The target was a carrier domain-containing protein from Streptomyces.

Target sequence: MTSPVQTVREFILGRNPQLGQVPDDLDLIDSRAINSLAFVEFIFLLEEITGEAIDPEDVNLDDFRTVKAIEARFFEQKAAR

Starting antibody Fv, numbered sequentially along each chain: VH: EVQLQESGPGLVKPSQSLSLTCTVTGYSITSGNYWNWLRQLPGNKLEWMGYIDYDGDTYYNPSLKRRISITRDTSKNQFFLQLNSVTTEDTATYYCARSESGSPITFYYWGQGTSVTVSS VL: DIQMTQTTSSLSASLGDRVTISCRASQDIYNYLNWYQQKPDGTVKLLIYYTNKLQSGVPSRFSGSGSGTDYSLTISNLDQDDIATYFCQQSIYLPATFGGGTKLEIK

In silico complex, binder last:
């Protein structure tokens, strides 16, 4: 199955057909890989992947600036018990 | 288990169209991934020609954009290359290849290649 | 388009040798550099992706390195099965572009 981070990459690639890859440190905001219209769709995607609601008041724009930041904020595994 | 196999005529006359088929086994072309055509021209010149993705959307190398069409038949799990108005410069070995979700131009699986000569 | 250059078109080496094949990109490709092996019969397989990640089933005597615009493939302990042409390819921007290949021969 496609991992959460690969699902994010596919979302970005689908909106940026000139890219052959989404680098982990590509600035998605400055590069316009995610524009303001797509941002709402992106939040819904993240909620679907994580199963948890995302409160806009709880997120910094920097949490969405790179795939690396997204993975760290939303997909990093918690310590196993 | 994924296998790709090219088929089609080995000889095409100038000004006509080149048509090739890639038959995919072991994976449904609508389930994911990117389905590519590439060719190797004389002098070891590998050229990516374009892809059709799992949703049926295409992207072509700009060098070929006016002559190339990539299509598919999902019921037969096949995708196709059509190259119009060929010249002897289109003589090459043609490959189909699969690239993976998240990496549309990293070619993990290749067909064996089929030789096409454009000659009168 | 990003130009990929392999200045060495052929190499000759002995069994057991260590060889290095170089590849240069016309601009930074951020380590999105792949290596492919084409056997004499024309069959092609992916060896290395993202500069240094070995594809499944590839012997560990193959390794990759580099950054920015300069990349290399190293083959240690050359084996008869390594007779092939090796191509580098950038995977960061469409269209995909390949180097001109380096043909490896065993003398």
């Amino acid at each position: 199955m496609t991992s959460p981070v690969q699902t994010v990459r596919e979302f970005i690639l689908g909106r940026n057909p000139q890219l052959g890859q989404v680098p982990d440190d590509l600035d998605l905001i400055d590069s316009r890989a995610i524009n303001s219209l797509a941002f709402v769709e992106f939040i819904f995607l993240l909620e679907e992947i994580t199963g948890e609601a995302i409160d806009p008041e709880d997120v910094n724009l920097d949490d969405f600036r790179t795939v690396k930041a997204i993975e760290a904020r939303f997909f990093e595994q918690k310590a196993a018990r | 288990e994924v296998q790709l196999q090219e088929s089609g005529p080995g000889l095409v006359k100038p000004s006509q169209s080149l048509s090739l088929t890639c038959t995919v086994t072991g994976y449904s072309i609508t389930s994911g991934n990117y389905w590519n055509w590439l060719r190797q021209l004389p002098g070891n010149k590998l050229e990516w020609m374009g892809y059709i993705d799992y949703d049926g959307d295409t992207y072509y190398n700009p060098s070929l954009k006016r002559r190339i069409s990539i299509t598919r038949d999902t019921s037969k799990n096949q995708f196709f290359l059509q190259l119009n108005s060929v010249t002897t410069e289109d003589t090459a070995t043609y490959y189909c290849a699969r690239s993976e979700s998240g990496s549309p131009i990293t070619f993990y699986y290749w067909g064996q290649g089929t030789s096409v000569t454009v000659s009168s | 388009d990003i130009q990929m250059t392999q200045t060495t078109s052929s190499l000759s080496a002995s069994l057991g040798d260590r060889v290095t094949i170089s590849c240069r990109a016309s601009q930074d490709i951020y380590n999105y550099l792949n290596w492919y092996q084409q056997k004499p019969d024309g069959t092609v397989k992916l060896l290395i992706y993202y500069t240094n990640k070995l594809q499944s089933g590839v012997p560990s005597r193959f390794s990759g390195s580099g950054s920015g615009t300069d990349y290399s493939l190293t083959i240690s302990n050359l084996d008869q099965d390594d007779i092939a042409t090796y191509f580098c390819q950038q995977s960061i921007y469409l269209p995909a572009t390949f180097g001109g290949g380096t043909k490896l021969e065993i003398k």

All structures and outcomes here were computed, and none was confirmed by experiment.

## Design 1: light-chain Ser91

Versus the starting antibody, light-chain serine 91 to leucine, in CDR-L3, was predicted to bind worse. Neither version had a dependable pose on the target, so contacts could not explain why.

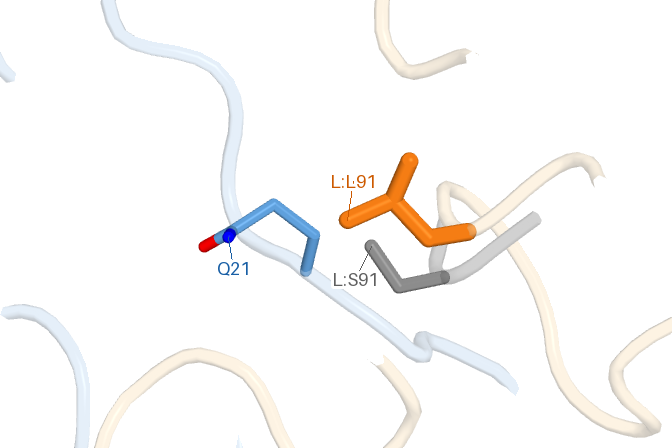
Light-chain serine 91 to leucine near target Gln21, with the old side chain gray, the new one orange and the target blue. Dashes in these pictures mark polar contacts in a single prediction; a bond that most other predictions lack is treated as absent in the text.

## Design 2: heavy-chain Pro104

Heavy-chain proline 104 to asparagine, in CDR-H3, weakened predicted binding. The antibody's placement remained uncertain, and the starting sequence stayed the running best.

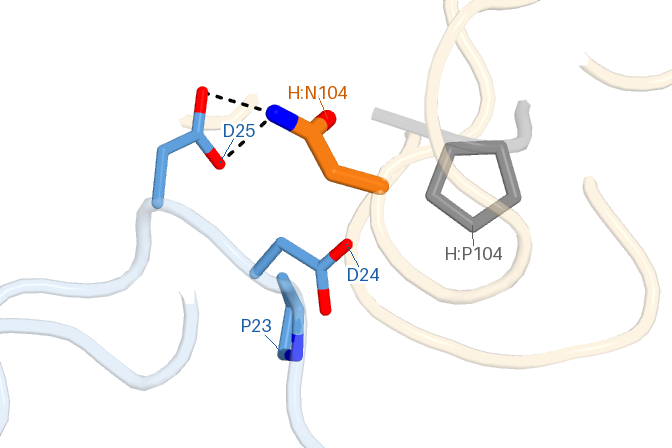
Heavy-chain proline 104 to asparagine with target Pro23, Asp24 and Asp25, the old binder overlaid on the new pose.

## Design 3: heavy-chain Pro104

Incorporating heavy-chain proline 104 to arginine boosted predicted affinity, making this the running best. A well-defined pose emerged. Arg104 lay against target Leu13 and hydrogen-bonded to the backbone of Leu13, Pro17 and Leu19, while its own backbone paired with target Gly20.

Here a target helix runs out into a loop. Arginine's long side chain ends in several hydrogen-bond donors, which probably let it gather backbone carbonyls that proline could not bond to and asparagine was too short to span.

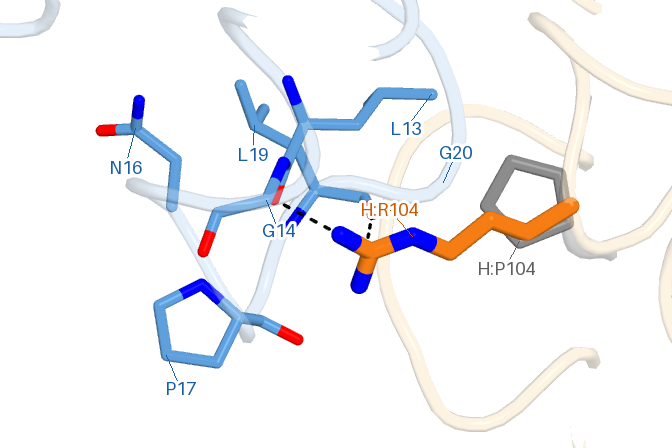
Heavy-chain proline 104 to arginine among target Leu13, Gly14, Asn16, Pro17, Leu19 and Gly20.

## Design 4: heavy-chain Arg104

The heavy-chain arginine 104 to methionine variant was predicted to be strongly affinity-lowering. The defined pose disappeared. Methionine is long and flexible too, but its side chain donates no hydrogen bonds, suggesting that arginine's polar tip mattered as well as its reach.

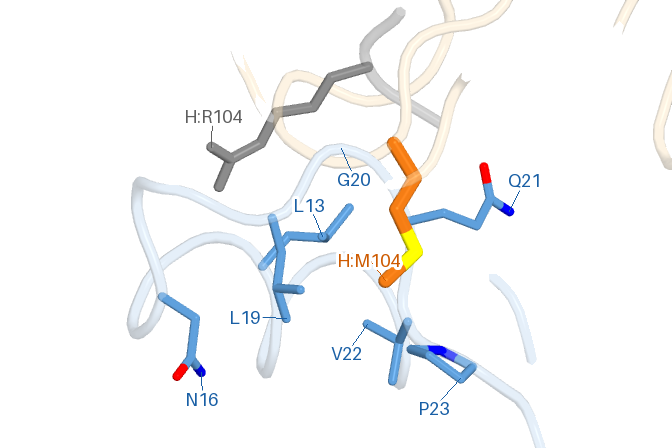
Heavy-chain arginine 104 to methionine, overlaid on the earlier pose, with target Leu13, Asn16 and Leu19 through Pro23.

## Design 5: four positions across both chains

This design combined heavy-chain tyrosine 34 to proline, serine 101 to aspartate and serine 103 to glutamate with light-chain tyrosine 32 to phenylalanine. Versus the running best, it was predicted to bind worse.

In the heavy chain, Pro34 lost the tyrosine's hydrogen bond and packing with target Glu10. Asp101 gained a backbone bond to target Gln6 but put a negative charge beside Glu10, where serine had packed. Glu103 touched target Gln21 without serine's hydrogen bond. Light-chain Phe32 kept the contacts with target Gln21 and Pro23. The changes around Glu10 looked unfavorable, but no single replacement could be blamed.

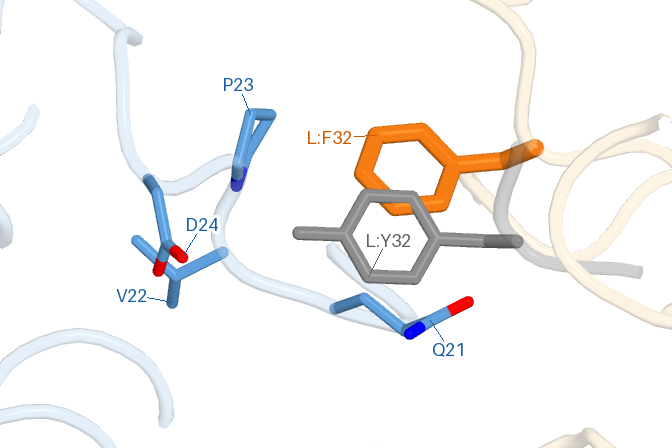
Light-chain tyrosine 32 to phenylalanine beside target Gln21 through Asp24.

## Design 6: light-chain Ile92

Light-chain isoleucine 92 to tyrosine greatly weakened predicted binding. Ile92, in CDR-L3, had rested on target Pro23 and made a backbone-to-backbone hydrogen bond with target Gly20. With tyrosine, no reliable pose remained, perhaps because the ring was too bulky to let the backbones meet.

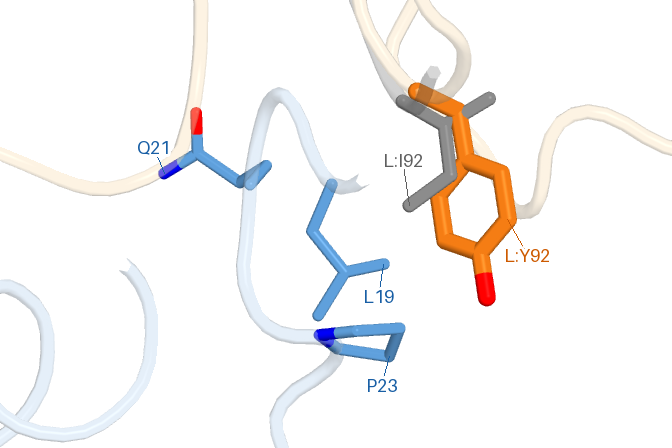
Light-chain isoleucine 92 to tyrosine, overlaid on the earlier pose, with target Leu19, Gln21 and Pro23.

## Design 7: light-chain Leu94

Incorporating light-chain leucine 94 to proline reduced predicted affinity. The backbone of Leu94 had hydrogen-bonded to that of target Gln18, and the variant had no dependable pose. Proline lacks an amide hydrogen and restricts loop shape, either of which could have disrupted that pairing.

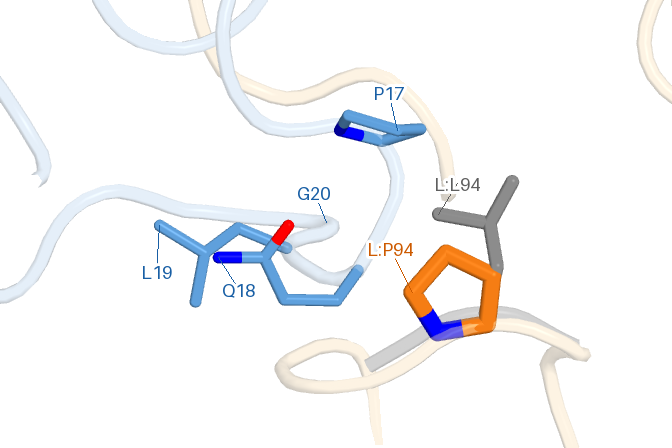
Light-chain leucine 94 to proline beside target Pro17 through Gly20.

## Design 8: light-chain Ile92

The light-chain isoleucine 92 to serine variant came out as strongly affinity-lowering in the prediction. Again the pose became uncertain. Serine could in principle keep the backbone bond to target Gly20, but offers little nonpolar surface for Pro23. Together with the tyrosine result, this suggested a need for a medium-sized hydrophobic side chain.

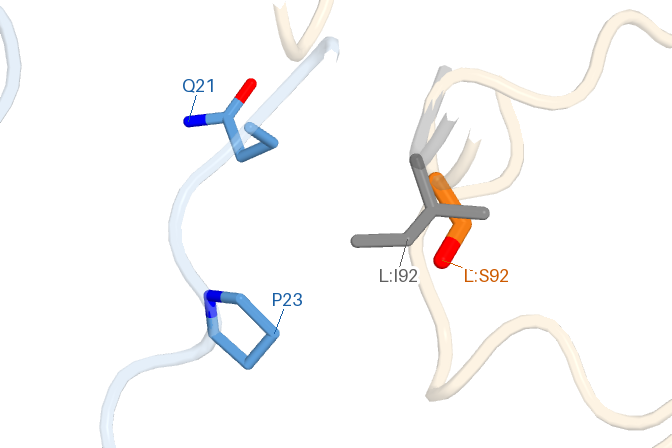
Light-chain isoleucine 92 to serine, overlaid on the earlier pose, with target Gln21 and Pro23.

## Design 9: light-chain Tyr32

Versus the running best, light-chain tyrosine 32 to leucine was predicted to bind far better, and it was carried forward. This CDR-L1 position packed against target Gln21 and Pro23 both before and after, so the new contacts arose elsewhere. Light-chain Tyr30 reached Pro23, light-chain Tyr50 hydrogen-bonded to the backbone of target Asp24, and heavy-chain Ser103 packed against Gln21. The smaller leucine probably let its neighbors settle closer to the target loop.

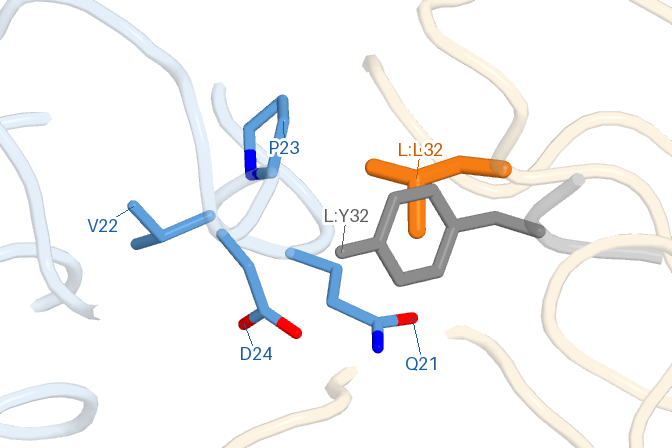
Light-chain tyrosine 32 to leucine beside target Gln21 through Asp24.

## Design 10: heavy-chain Ile105

Heavy-chain isoleucine 105 to leucine left predicted binding about as it was, and isoleucine stayed. Both isomers lay against target Gly20. Some neighboring contacts with target Glu10 and Gln21 dropped away, apparently at little cost.

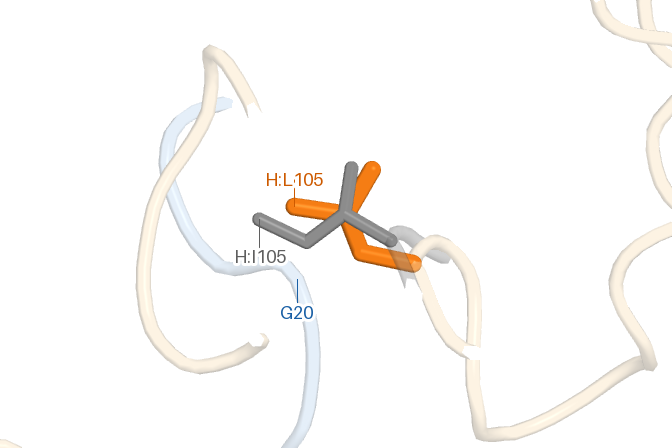
Heavy-chain isoleucine 105 to leucine next to target Gly20.

## Design 11: light-chain Ser91

Incorporating light-chain serine 91 to phenylalanine did not appreciably alter predicted affinity, and it was not kept. The backbone pairing with target Gln21 survived, while ring packing replaced serine's side-chain hydrogen bond. Heavy-chain Gly102 gained a bond to Gln21 and some packing was lost elsewhere, so the changes may have canceled. Leucine had been tried here before any pose was established, making the two results hard to compare.

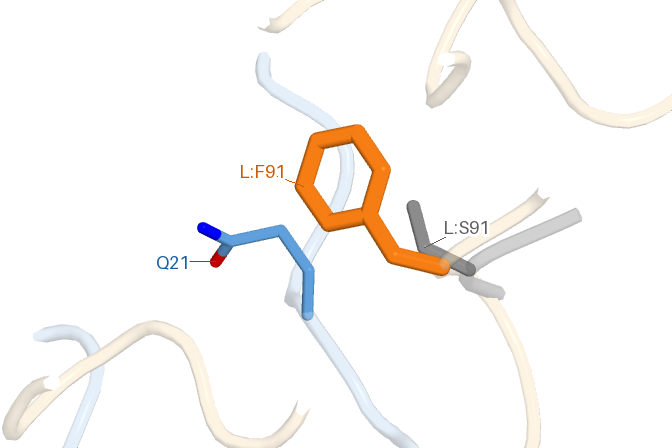
Light-chain serine 91 to phenylalanine next to target Gln21.

## Design 12: heavy-chain Ser103

The heavy-chain serine 103 to aspartate variant was predicted to be affinity-enhancing and became the running best. Like serine, Asp103 hydrogen-bonded to and packed against target Gln21. Heavy-chain Gly102 gained a backbone bond to Gln21 and heavy-chain Tyr54 bonded to target Glu10, although light-chain Ser91 lost its side-chain bond to Gln21.

A carboxylate is a good acceptor for glutamine's amide, and this short one may have steadied CDR-H3. The longer glutamate in design 5 had made no such bond.

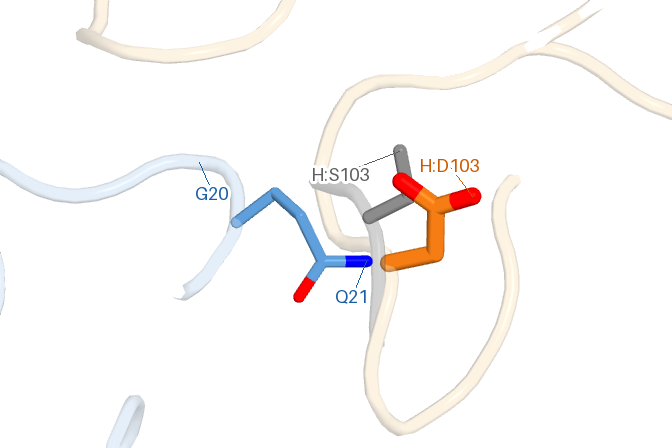
Heavy-chain serine 103 to aspartate beside target Gly20 and Gln21.

## Design 13: four heavy-chain positions

This design combined heavy-chain aspartate 53 to asparagine, tyrosine 59 to alanine, serine 101 to threonine and isoleucine 105 to glycine. Versus the running best, it was predicted to bind better, and all four replacements were carried forward.

Position 53, in CDR-H2, had no consistent target contact either way, and Ala59 gave up tyrosine's packing on target Pro17. Thr101 packed against target Glu10, whereas serine had made a backbone bond to target Gln6. Gly105 traded packing on target Gly20 for a backbone hydrogen bond to it. Heavy-chain Tyr54 and light-chain Leu94 gained packing on Glu10 and Gly20 respectively, while heavy-chain Arg104 lost its bond to Pro17. A closer fit was plausible, but no replacement was tested alone.

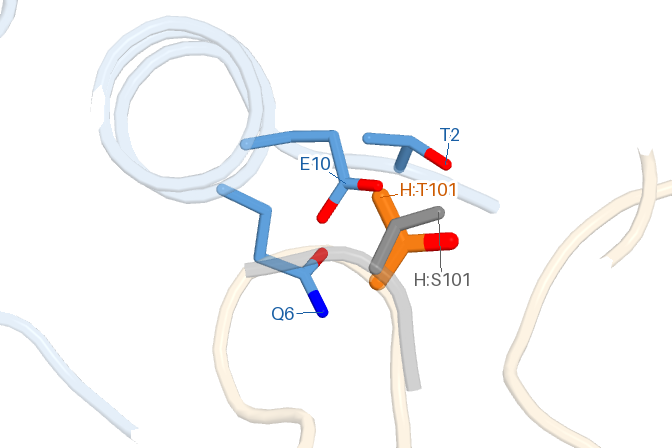
Heavy-chain serine 101 to threonine with target Thr2, Gln6 and Glu10.

## Design 14: light-chain Tyr50

Light-chain tyrosine 50 to histidine left predicted binding essentially unchanged, and tyrosine was retained. Tyr50, in CDR-L2, had packed against target Asp24 and bonded to its backbone, whereas histidine only grazed target Gln21. The Asp24 contacts therefore seemed dispensable in this background.

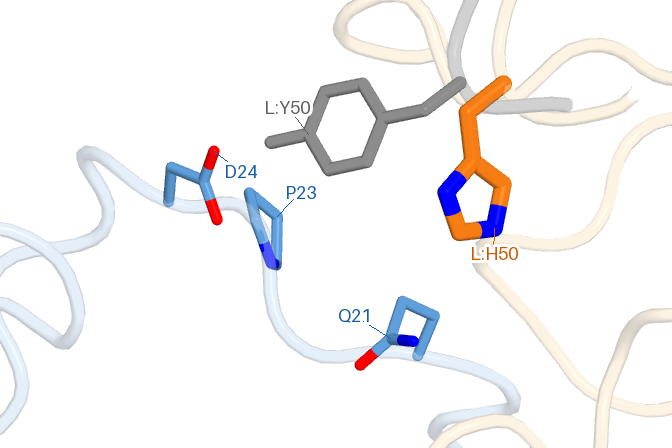
Light-chain tyrosine 50 to histidine with target Gln21, Pro23 and Asp24.

## Design 15: heavy-chain Asp103

Incorporating heavy-chain aspartate 103 to tyrosine sharply reduced predicted affinity. The ring packed against target Gln6, Arg9 and Gln21, and Tyr103 hydrogen-bonded to Arg9. However, the bonds to Gln21 from heavy-chain positions 102 and 103 were lost, and new ones from heavy-chain Thr106 and light-chain Ser91 apparently did not compensate. A compact polar residue seemed to suit this spot better than a larger one that touched more of the target.

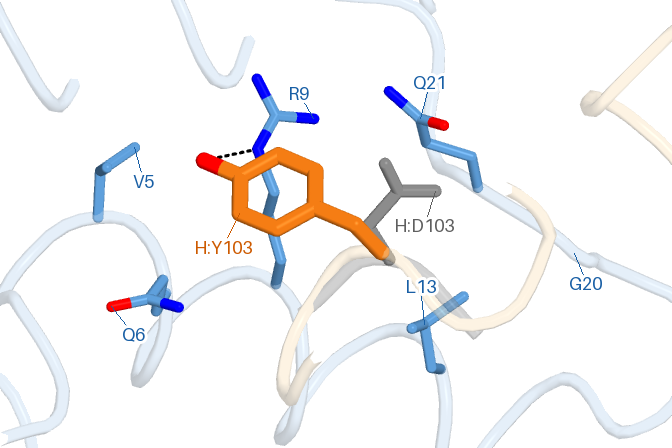
Heavy-chain aspartate 103 to tyrosine with target Val5, Gln6, Arg9, Leu13, Gly20 and Gln21.

## What the predictions favored

Design 13 was the best overall, with a confidently modelled interface and far better predicted binding than the start. It carried heavy-chain Asn53, Ala59, Thr101, Asp103, Arg104 and Gly105, plus light-chain Leu32.

Final sequence: VH: EVQLQESGPGLVKPSQSLSLTCTVTGYSITSGNYWNWLRQLPGNKLEWMGYINYDGDTAYNPSLKRRISITRDTSKNQFFLQLNSVTTEDTATYYCARSETGDRGTFYYWGQGTSVTVSS VL: DIQMTQTTSSLSASLGDRVTISCRASQDIYNLLNWYQQKPDGTVKLLIYYTNKLQSGVPSRFSGSGSGTDYSLTISNLDQDDIATYFCQQSIYLPATFGGGTKLEIK

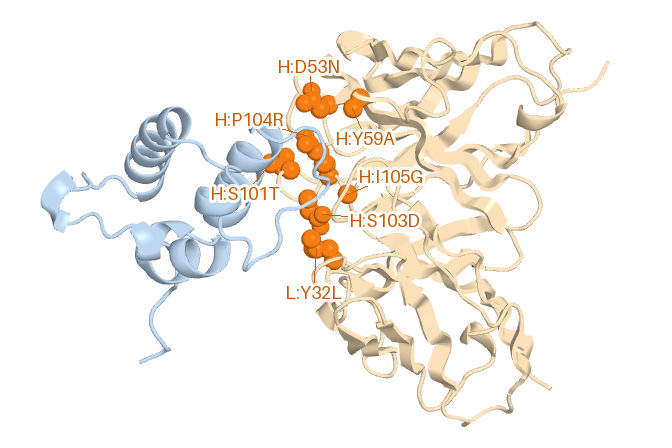
The final complex, with the target pale blue, the binder pale orange and side chains that differ from the start as orange spheres.

The predictions favored a binder that gripped the target loop from Asn16 to Pro23, largely through its backbone. In the heavy chain, that meant arginine at 104, finally bonded to the backbone of target Leu13, Asn16 and Leu19, and a short acceptor such as aspartate at 103 for target Gln21. Heavy-chain Tyr34, Tyr54 and Thr101 surrounded target Glu10 with uncharged polar side chains. In the light chain, positions 91, 92 and 94 paired with the target backbone, and medium-sized aliphatic residues at 32 and 92 covered target Pro23. Light-chain 50 and heavy-chain 105 tolerated the changes tried.

The predictions disfavored losing the heavy-chain arginine, a bulky ring at heavy-chain 103, a much larger or smaller residue at light-chain 92, and proline at light-chain 94. Negative charge beside target Glu10 also looked worth avoiding, though that evidence came only from a combined design.